# A minibinder interface with a PadR-type transcription regulator

The target is a transcription regulator PadR N-terminal domain-containing protein, and the sequence used here may represent one domain of it. Its binding site spans helices, strands and loops, with aromatic side chains set among charged ones.

Target sequence: MTEISSDILRGYTDLIILYILYETPSYGYEISKTITEISQEKLIMKETTLYSAFKRLEKSNYIESFKSEKEDRSRRTYYRITDNGKKYYLEKTKEWDLTKQIIEKFII

Starting minibinder, 89 residues: GMARLRRRKAYLKRKIRYLKRAFRYHARALAAVRRAKRGMGGGARRRAEKEEDYLEFKVQALEDLHEDSKKQLVQTRVDMREERRRQAQ

The two are predicted to dock like this:
């Protein structure tokens, strides 16, 4: 059994993060933990990969950051998806669905 | 069983020690970047601001992981106490 190539998953980092942020804001550690849990430890997203994706998504205006006002001692950085981010996410899920349908025709 | 819980406890204690060192290292690096930034302008300042932003992210991540690991250690000690009680019956 071969493990999934990191090259294959690299193209889906942004989609995975936007999925997690779609309904609820979250923060870096929580996002990383959620990815590990959902994938049943088959996808462990490195901290540097996550940071790079946040900067890319922010630059594209797909997410935005804010500081929590509830934290007494530390103001944790949270991220929330934007309307543009939701639109982009939905476009990418349609693209993935089509990709899956096409590739599946060539699998024995 | 108790053997698995003892291994988990030992692992968490090592992890917490590592996280304290990593936090201290990156917190010092962040402070150094902030000090150096005060004397910078132009492109050098912009590069320092990007490094500062990354270090802030890193320090926050280490703090969160450290706190979570401490909670897990507390829970593991609780689980060990329950296992001792169960084995005593």
């Amino acid at each position: 059994m071969t493990e999934i190539s990191s090259d294959i998953l690299r193209g889906y980092t942004d989609l995975i993060i936007l999925y997690i942020l779609y309904e609820t804001p979250s923060y870096g550690y929580e996002i990383s933990k959620t990815i590990t849990e959902i994938s049943q430890e088959k996808l462990i997203m490195k901290e540097t990969t996550l940071y790079s994706a946040f900067k890319r998504l922010e630059k594209s205006n797909y997410i935005e950051s804010f500081k929590s006002e509830k934290e007494d001692r530390s103001r944790r950085t949270y991220y929330r998806i934007t309307d543009n981010g939701k639109k982009y996410y939905l476009e990418k899920t349609k693209e993935w669905d089509l990709t899956k349908q096409i590739i599946e025709k060539f699998i024995i | 069983g108790m053997a698995r819980l003892r291994r988990r406890k030992a692992y968490l204690k090592r992890k917490i020690r590592y996280l304290k060192r990593a936090f201290r290292y990156h917190a010092r690096a962040l402070a150094a970047v902030r000090r150096a930034k005060r004397g910078m302008g132009g492109g050098a300042r912009r590069r320092a601001e990007k490094e500062e932003d990354y270090l802030e992210f890193k320090v926050q991540a280490l703090e969160d992981l450290h706190e979570d690991s401490k909670k897990q250690l507390v829970q593991t000690r609780v689980d060990m106490r329950e296992e001792r009680r169960r084995q005593a019956q």

The binder meets the site with its second helix, which runs from target Y51 and K55, past E47, to Y29, K33 and R76. All complexes are modelled, and all binding outcomes are predicted from them rather than measured. Each mutant is made from, and compared with, the best design so far, called the incumbent.

## The contact face of helix 2

The first mutant combines Q60W and E63Q. Binder Q60 lies against target R76 and T77 and hydrogen-bonds to the T77 backbone, while E63 only grazes target S74. Computed binding goes down sharply. No reliable complex emerges, possibly because tryptophan is too bulky to reproduce glutamine's backbone contact.

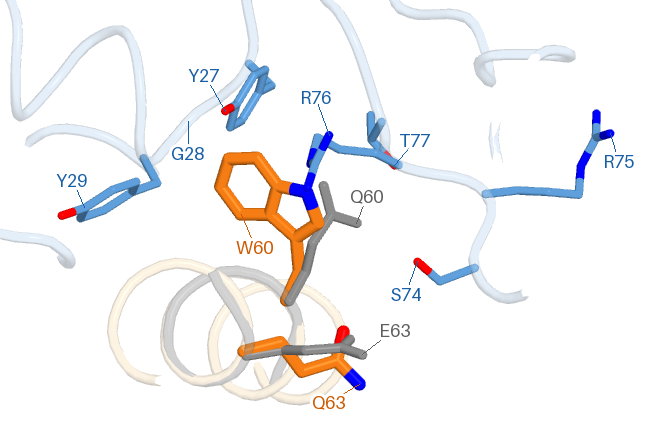
Q60W and E63Q are laid onto the incumbent's pose, with old side chains in gray, new ones in orange and target residues, including S74, R76 and T77, in blue. Here and below, any dashes link polar atoms that lie close in one sampled model; a bond that most other predictions lack is treated as absent in the text.

D64E and D68N alter two binder aspartates. D64 rests on target Y27 and Y29 and forms a salt bridge with R76; D68 hydrogen-bonds to target Y29 and pairs with K33. The model finds this mutant far less likely to bind and cannot place it confidently. Lengthening one acid and neutralizing the other may disturb both salt bridges.

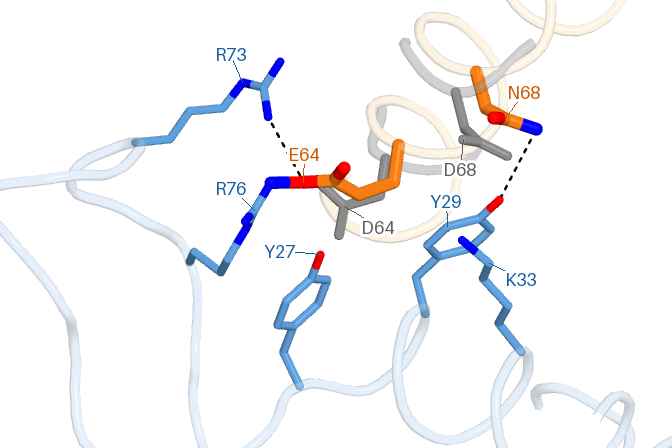
D64E and D68N are shown with target Y27, Y29, K33 and R76.

D53E lengthens the binder residue that hydrogen-bonds to target Y51 and pairs with K55, while D64Y replaces the partner of target R76. Computed binding falls steeply, leaving the pose uncertain. Either a displaced carboxylate or a lost charge could be responsible.

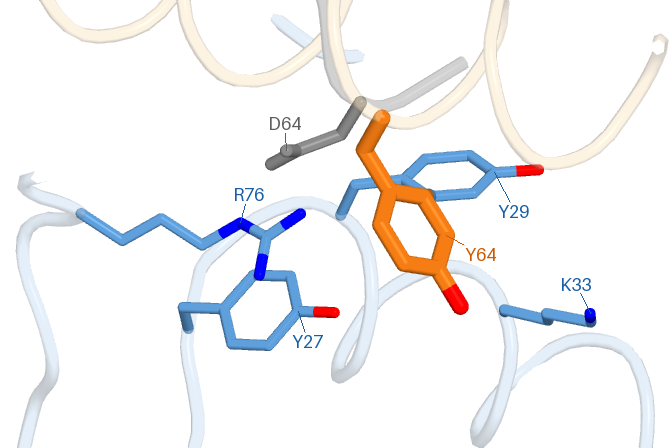
D64Y is shown with target Y27, Y29, K33 and R76.

Next come Y54Q and K58R. Binder Y54 meets target Y51 through packing and a backbone hydrogen bond, and K58 forms a salt bridge with target E47. By the model, binding becomes much less likely, with no dependable pose. Since arginine preserves the charge, loss of the ring is a plausible cause.

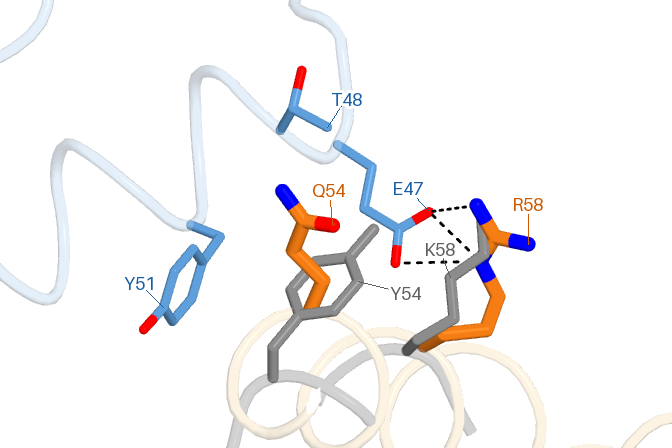
Y54Q and K58R appear beside target E47, T48 and Y51.

D53Q and Y54F change two binder contacts with target Y51, the first also paired with target K55. Computed binding goes down. Binder Q53 hydrogen-bonds to K55 but loses the salt bridge and the bond to Y51. Binder F54 keeps the Y51 contacts and adds target T48, while binder F57 reaches target L50. The polar losses probably outweigh the added packing.

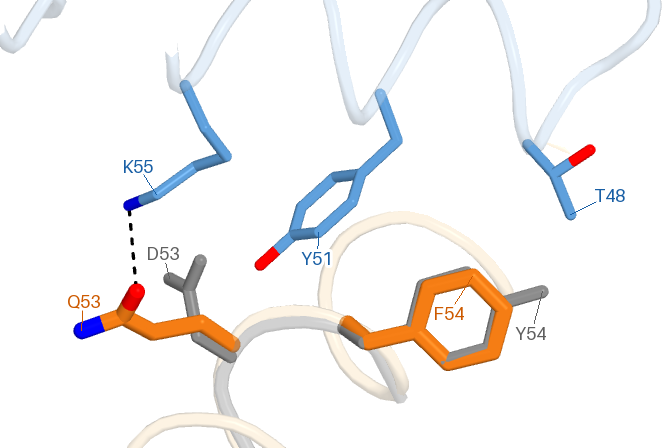
D53Q and Y54F appear beside target T48, Y51 and K55.

Y54F, beside target Y51, is now paired with F57A, which removes a ring lying against target E47, Y51 and F54. The mutant is far less likely to bind, by the model, and its placement is unresolved. Because the previous mutant holds a pose with Y54F, the gap left by F57A is the likelier cause.

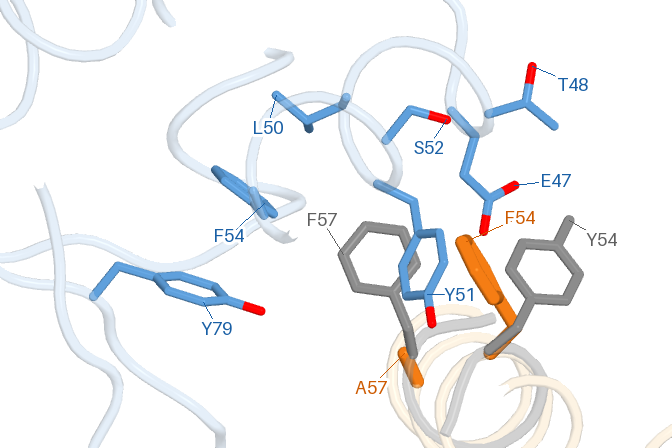
F57A and Y54F are laid onto the incumbent's pose near target E47, Y51 and F54.

K58R and D64N change the binder's salt-bridge partners for target E47 and R76, respectively. A large drop in computed binding follows, without a trustworthy complex. Asparagine is close to aspartate in size, so charge may matter at 64, although K58R could also contribute.

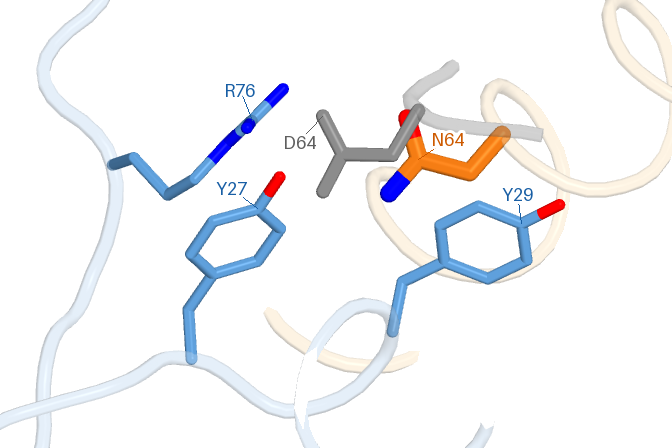
D64N is shown with target Y27, Y29 and R76.

F57A and D64Q replace the binder ring beside target Y51 and F54 and the acid facing target R76. Computed binding goes far down, and no pose is convincing. The helix probably loses nonpolar packing and charge pairing together.

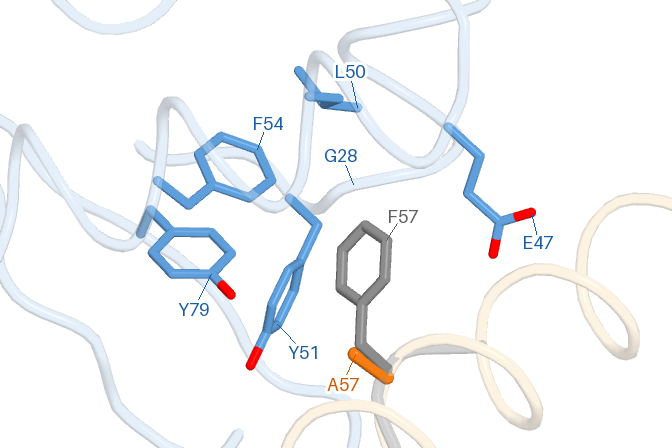
F57A is overlaid on the incumbent's pose among target E47, Y51 and F54.

F57M puts a flexible side chain in place of that same ring, and E63R reverses a binder charge near target S74. The model rates binding much less likely and gives no reliable contacts. Methionine may pack less well than a flat ring, or the new arginine may be repelled by nearby target arginines.

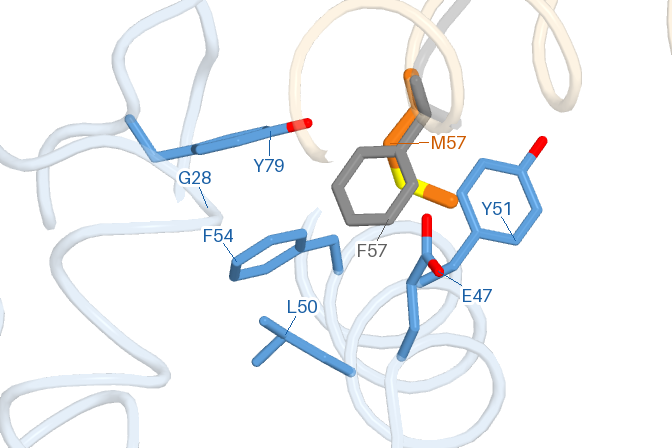
F57M is overlaid on the incumbent's pose among target E47, Y51 and F54.

Y54V and K58R alter the binder residues lying on target Y51 and E47. Computed binding drops heavily, and the arrangement is uncertain. Valine offers less surface than tyrosine and favors helices less, but its effect cannot be separated from that of K58R.

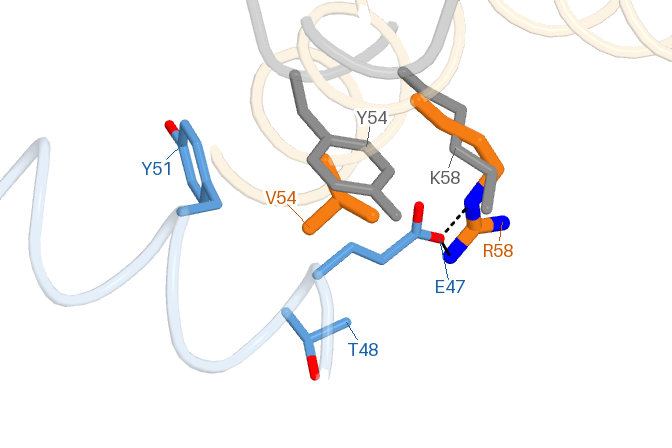
Y54V and K58R are drawn with target E47, T48 and Y51.

K58Y and D64Q neutralize the binder charges opposite target E47 and R76. This mutant is far less likely to bind, according to the model. No firm pose remains to inspect, though neither new residue can form the original salt bridge.

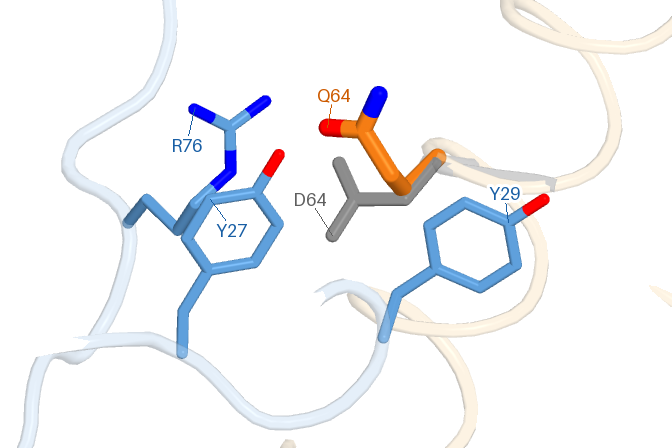
D64Q is laid onto the incumbent's pose beside target Y27, Y29 and R76.

Y54F and K58Y together change the binder's contacts with target Y51 and E47. Computed binding is about level, and the incumbent stays. Binder F54 lies against target T48 and Y51, and Y58 against E47. Binder F57 and A61 gain packing with target G28 and E47, respectively, while Q60 and D64 lose packing with target T77 and Y27. The salt bridge at 58 thus seems dispensable, which points to D64Q in the preceding mutant and, less directly, to D53Q in its earlier pairing with Y54F.

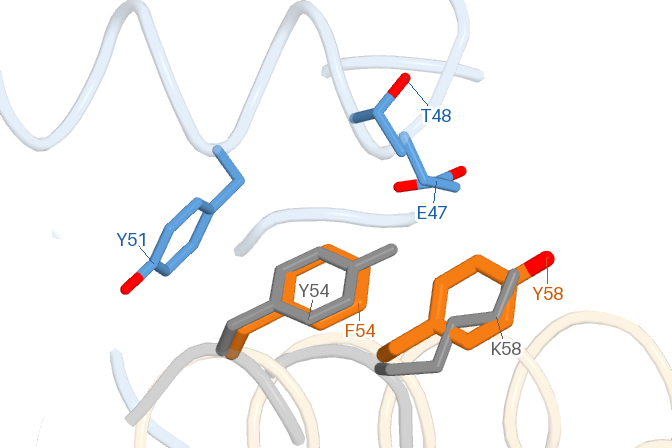
Y54F and K58Y are drawn with target E47, T48 and Y51.

## Positions facing the target's arginine-rich loop

E63D shortens the binder acid that brushes target S74, and D64E lengthens the one paired with target R76. Computed binding goes down steeply, with no secure pose. Both charges are retained, so side-chain reach appears to matter too.

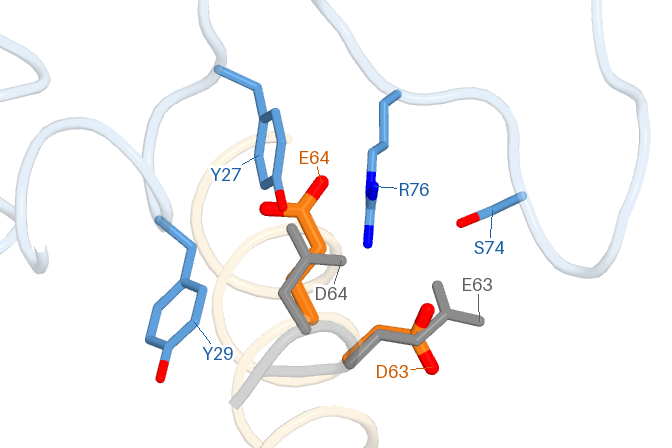
E63D and D64E appear with target Y27, Y29, S74 and R76.

Q60W and D64W put large rings at the binder positions that hydrogen-bond to target T77 and pair with target R76. Binding is much less likely in the model, which settles on no clear complex. Crowding and lost polar contacts are both plausible reasons.

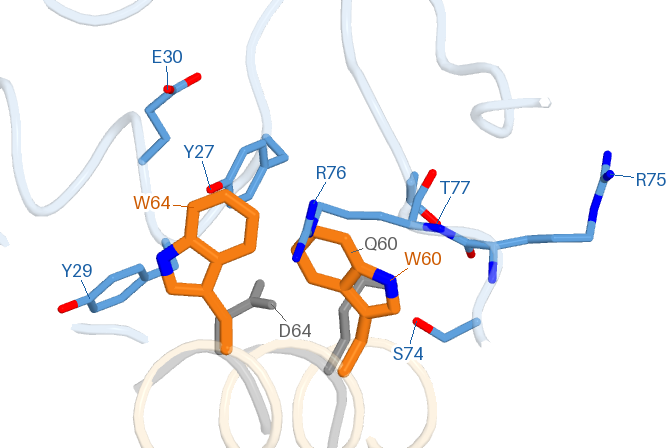
Q60W and D64W are overlaid on the incumbent's pose near target Y27, Y29, R76 and T77.

Y54K and E63K replace the binder ring on target Y51 and the acid near target S74. Computed binding falls a long way, and the new contacts cannot be assigned. Extra positive charge may suit this lysine- and arginine-bearing site poorly, and aromatic packing is also given up.

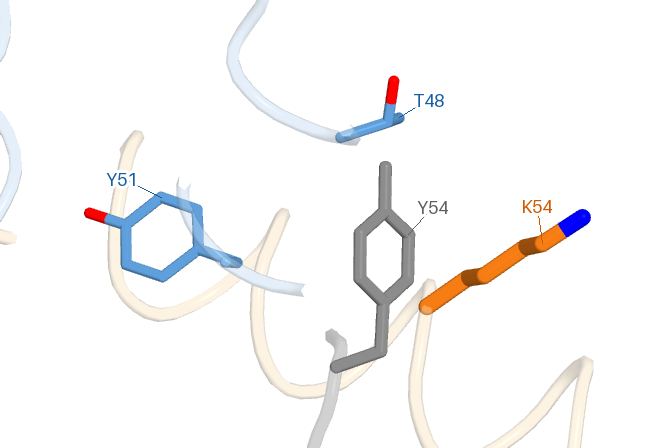
Y54K is shown with target T48 and Y51.

## The surface around target Y29

R6A changes a residue in binder helix 1 with no persistent target contact, and L65N replaces a leucine resting on target Y29. Computed binding goes up, and this mutant becomes the incumbent. Binder A6 likewise makes no lasting contact, while N65 keeps the packing and adds a hydrogen bond to Y29. An amide can pair with a tyrosine hydroxyl as leucine cannot, which may explain the gain, though an indirect effect of R6A remains possible.

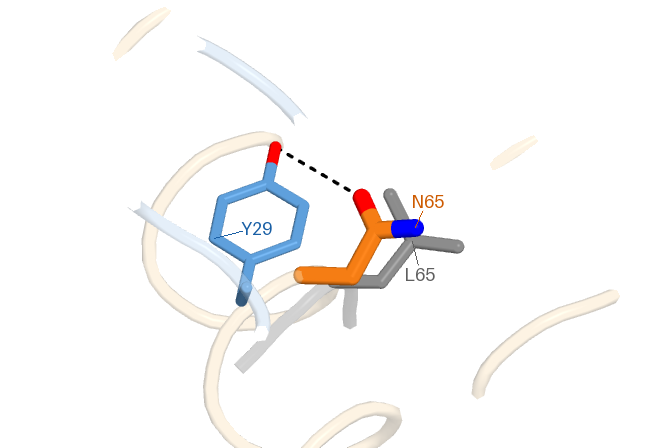
L65N is shown beside target Y29.

On this background, A61E enlarges a binder residue that only skims target Y29 and E47, and D64K reverses the charge lying against target Y27, Y29 and R76. The model makes binding far less likely and yields no credible pose. Repulsion is a reasonable explanation, since each new residue would face a like charge, target E47 or R76.

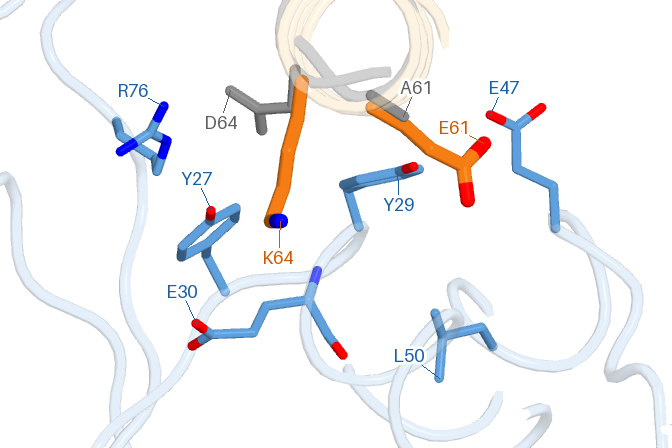
A61E and D64K are laid onto the incumbent's pose near target Y29, E47 and R76.

K50S and A61Y alter two binder residues with marginal contacts, K50 with target Y51 and A61 with target Y29 and E47. The mutant is more likely to bind, by the model, and both mutations join the incumbent. Binder S50 still only grazes Y51, but Y61 fits against target G28, Y29, S32 and E47 and hydrogen-bonds to S32. Elsewhere, binder Y54 recovers its backbone hydrogen bond to target Y51, and F57 and D68 gain packing with target G28 and K33, respectively. Tyrosine probably fills space that alanine leaves empty, although it is not tested apart from K50S.

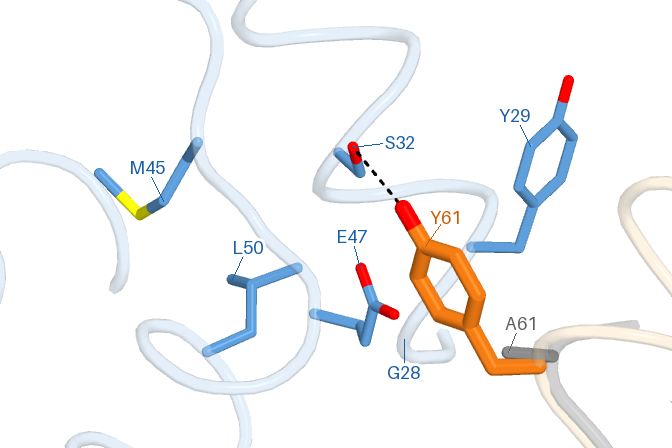
A61Y is drawn among target G28, Y29, S32 and E47.

D53E and D64R then change the binder acid contacting target Y51 and K55 and the one contacting target Y27, Y29 and R76. Computed binding goes down sharply, so the incumbent stands. No pose is reliable; an arginine facing target R76 is probably repelled, and the longer acid at 53 may add to the cost.

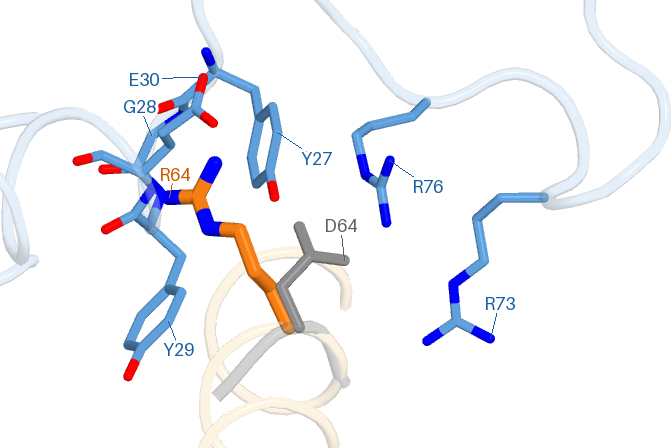
D64R is overlaid on the incumbent's pose near target Y27, Y29, R73 and R76.

## The interface as a whole

The best design carries R6A, K50S, A61Y and L65N. Its computed binding is far above that of the start, and its interface is predicted with confidence.

Final sequence: GMARLARRKAYLKRKIRYLKRAFRYHARALAAVRRAKRGMGGGARRRAESEEDYLEFKVQYLEDNHEDSKKQLVQTRVDMREERRRQAQ

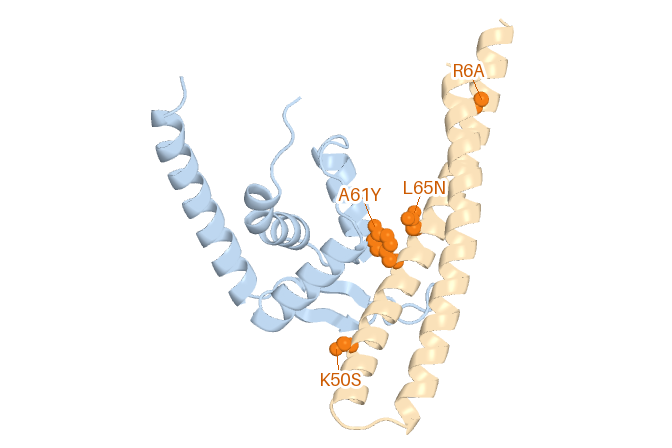
The final complex shows the target in pale blue and the binder in pale orange, with the side chains changed by R6A, K50S, A61Y and L65N as orange spheres.

The predictions favor a helix that combines aromatic packing with well-placed acids. On the binder, they favor phenylalanine at 57 against target Y51 and F54, a ring at 54 against target Y51, and tyrosine at 61 reaching target S32. Aspartates at 53, 64 and 68 pair with target K55, R76 and K33, respectively, while binder E63 and E67 pair with target R73, and E67 also with R76. Amides suit binder positions 60 and 65, where they hydrogen-bond to target T77 and Y29. Position 58 appears to accept tyrosine as well as lysine.

The predictions disfavor replacing binder D64, since every such mutant fares far worse, even with glutamate or asparagine. They also argue against removing the rings at 54 and 57, placing tryptophan at 60, and adding positive charge near the target's arginines. Because all mutations come in pairs, these preferences for individual positions remain inferences.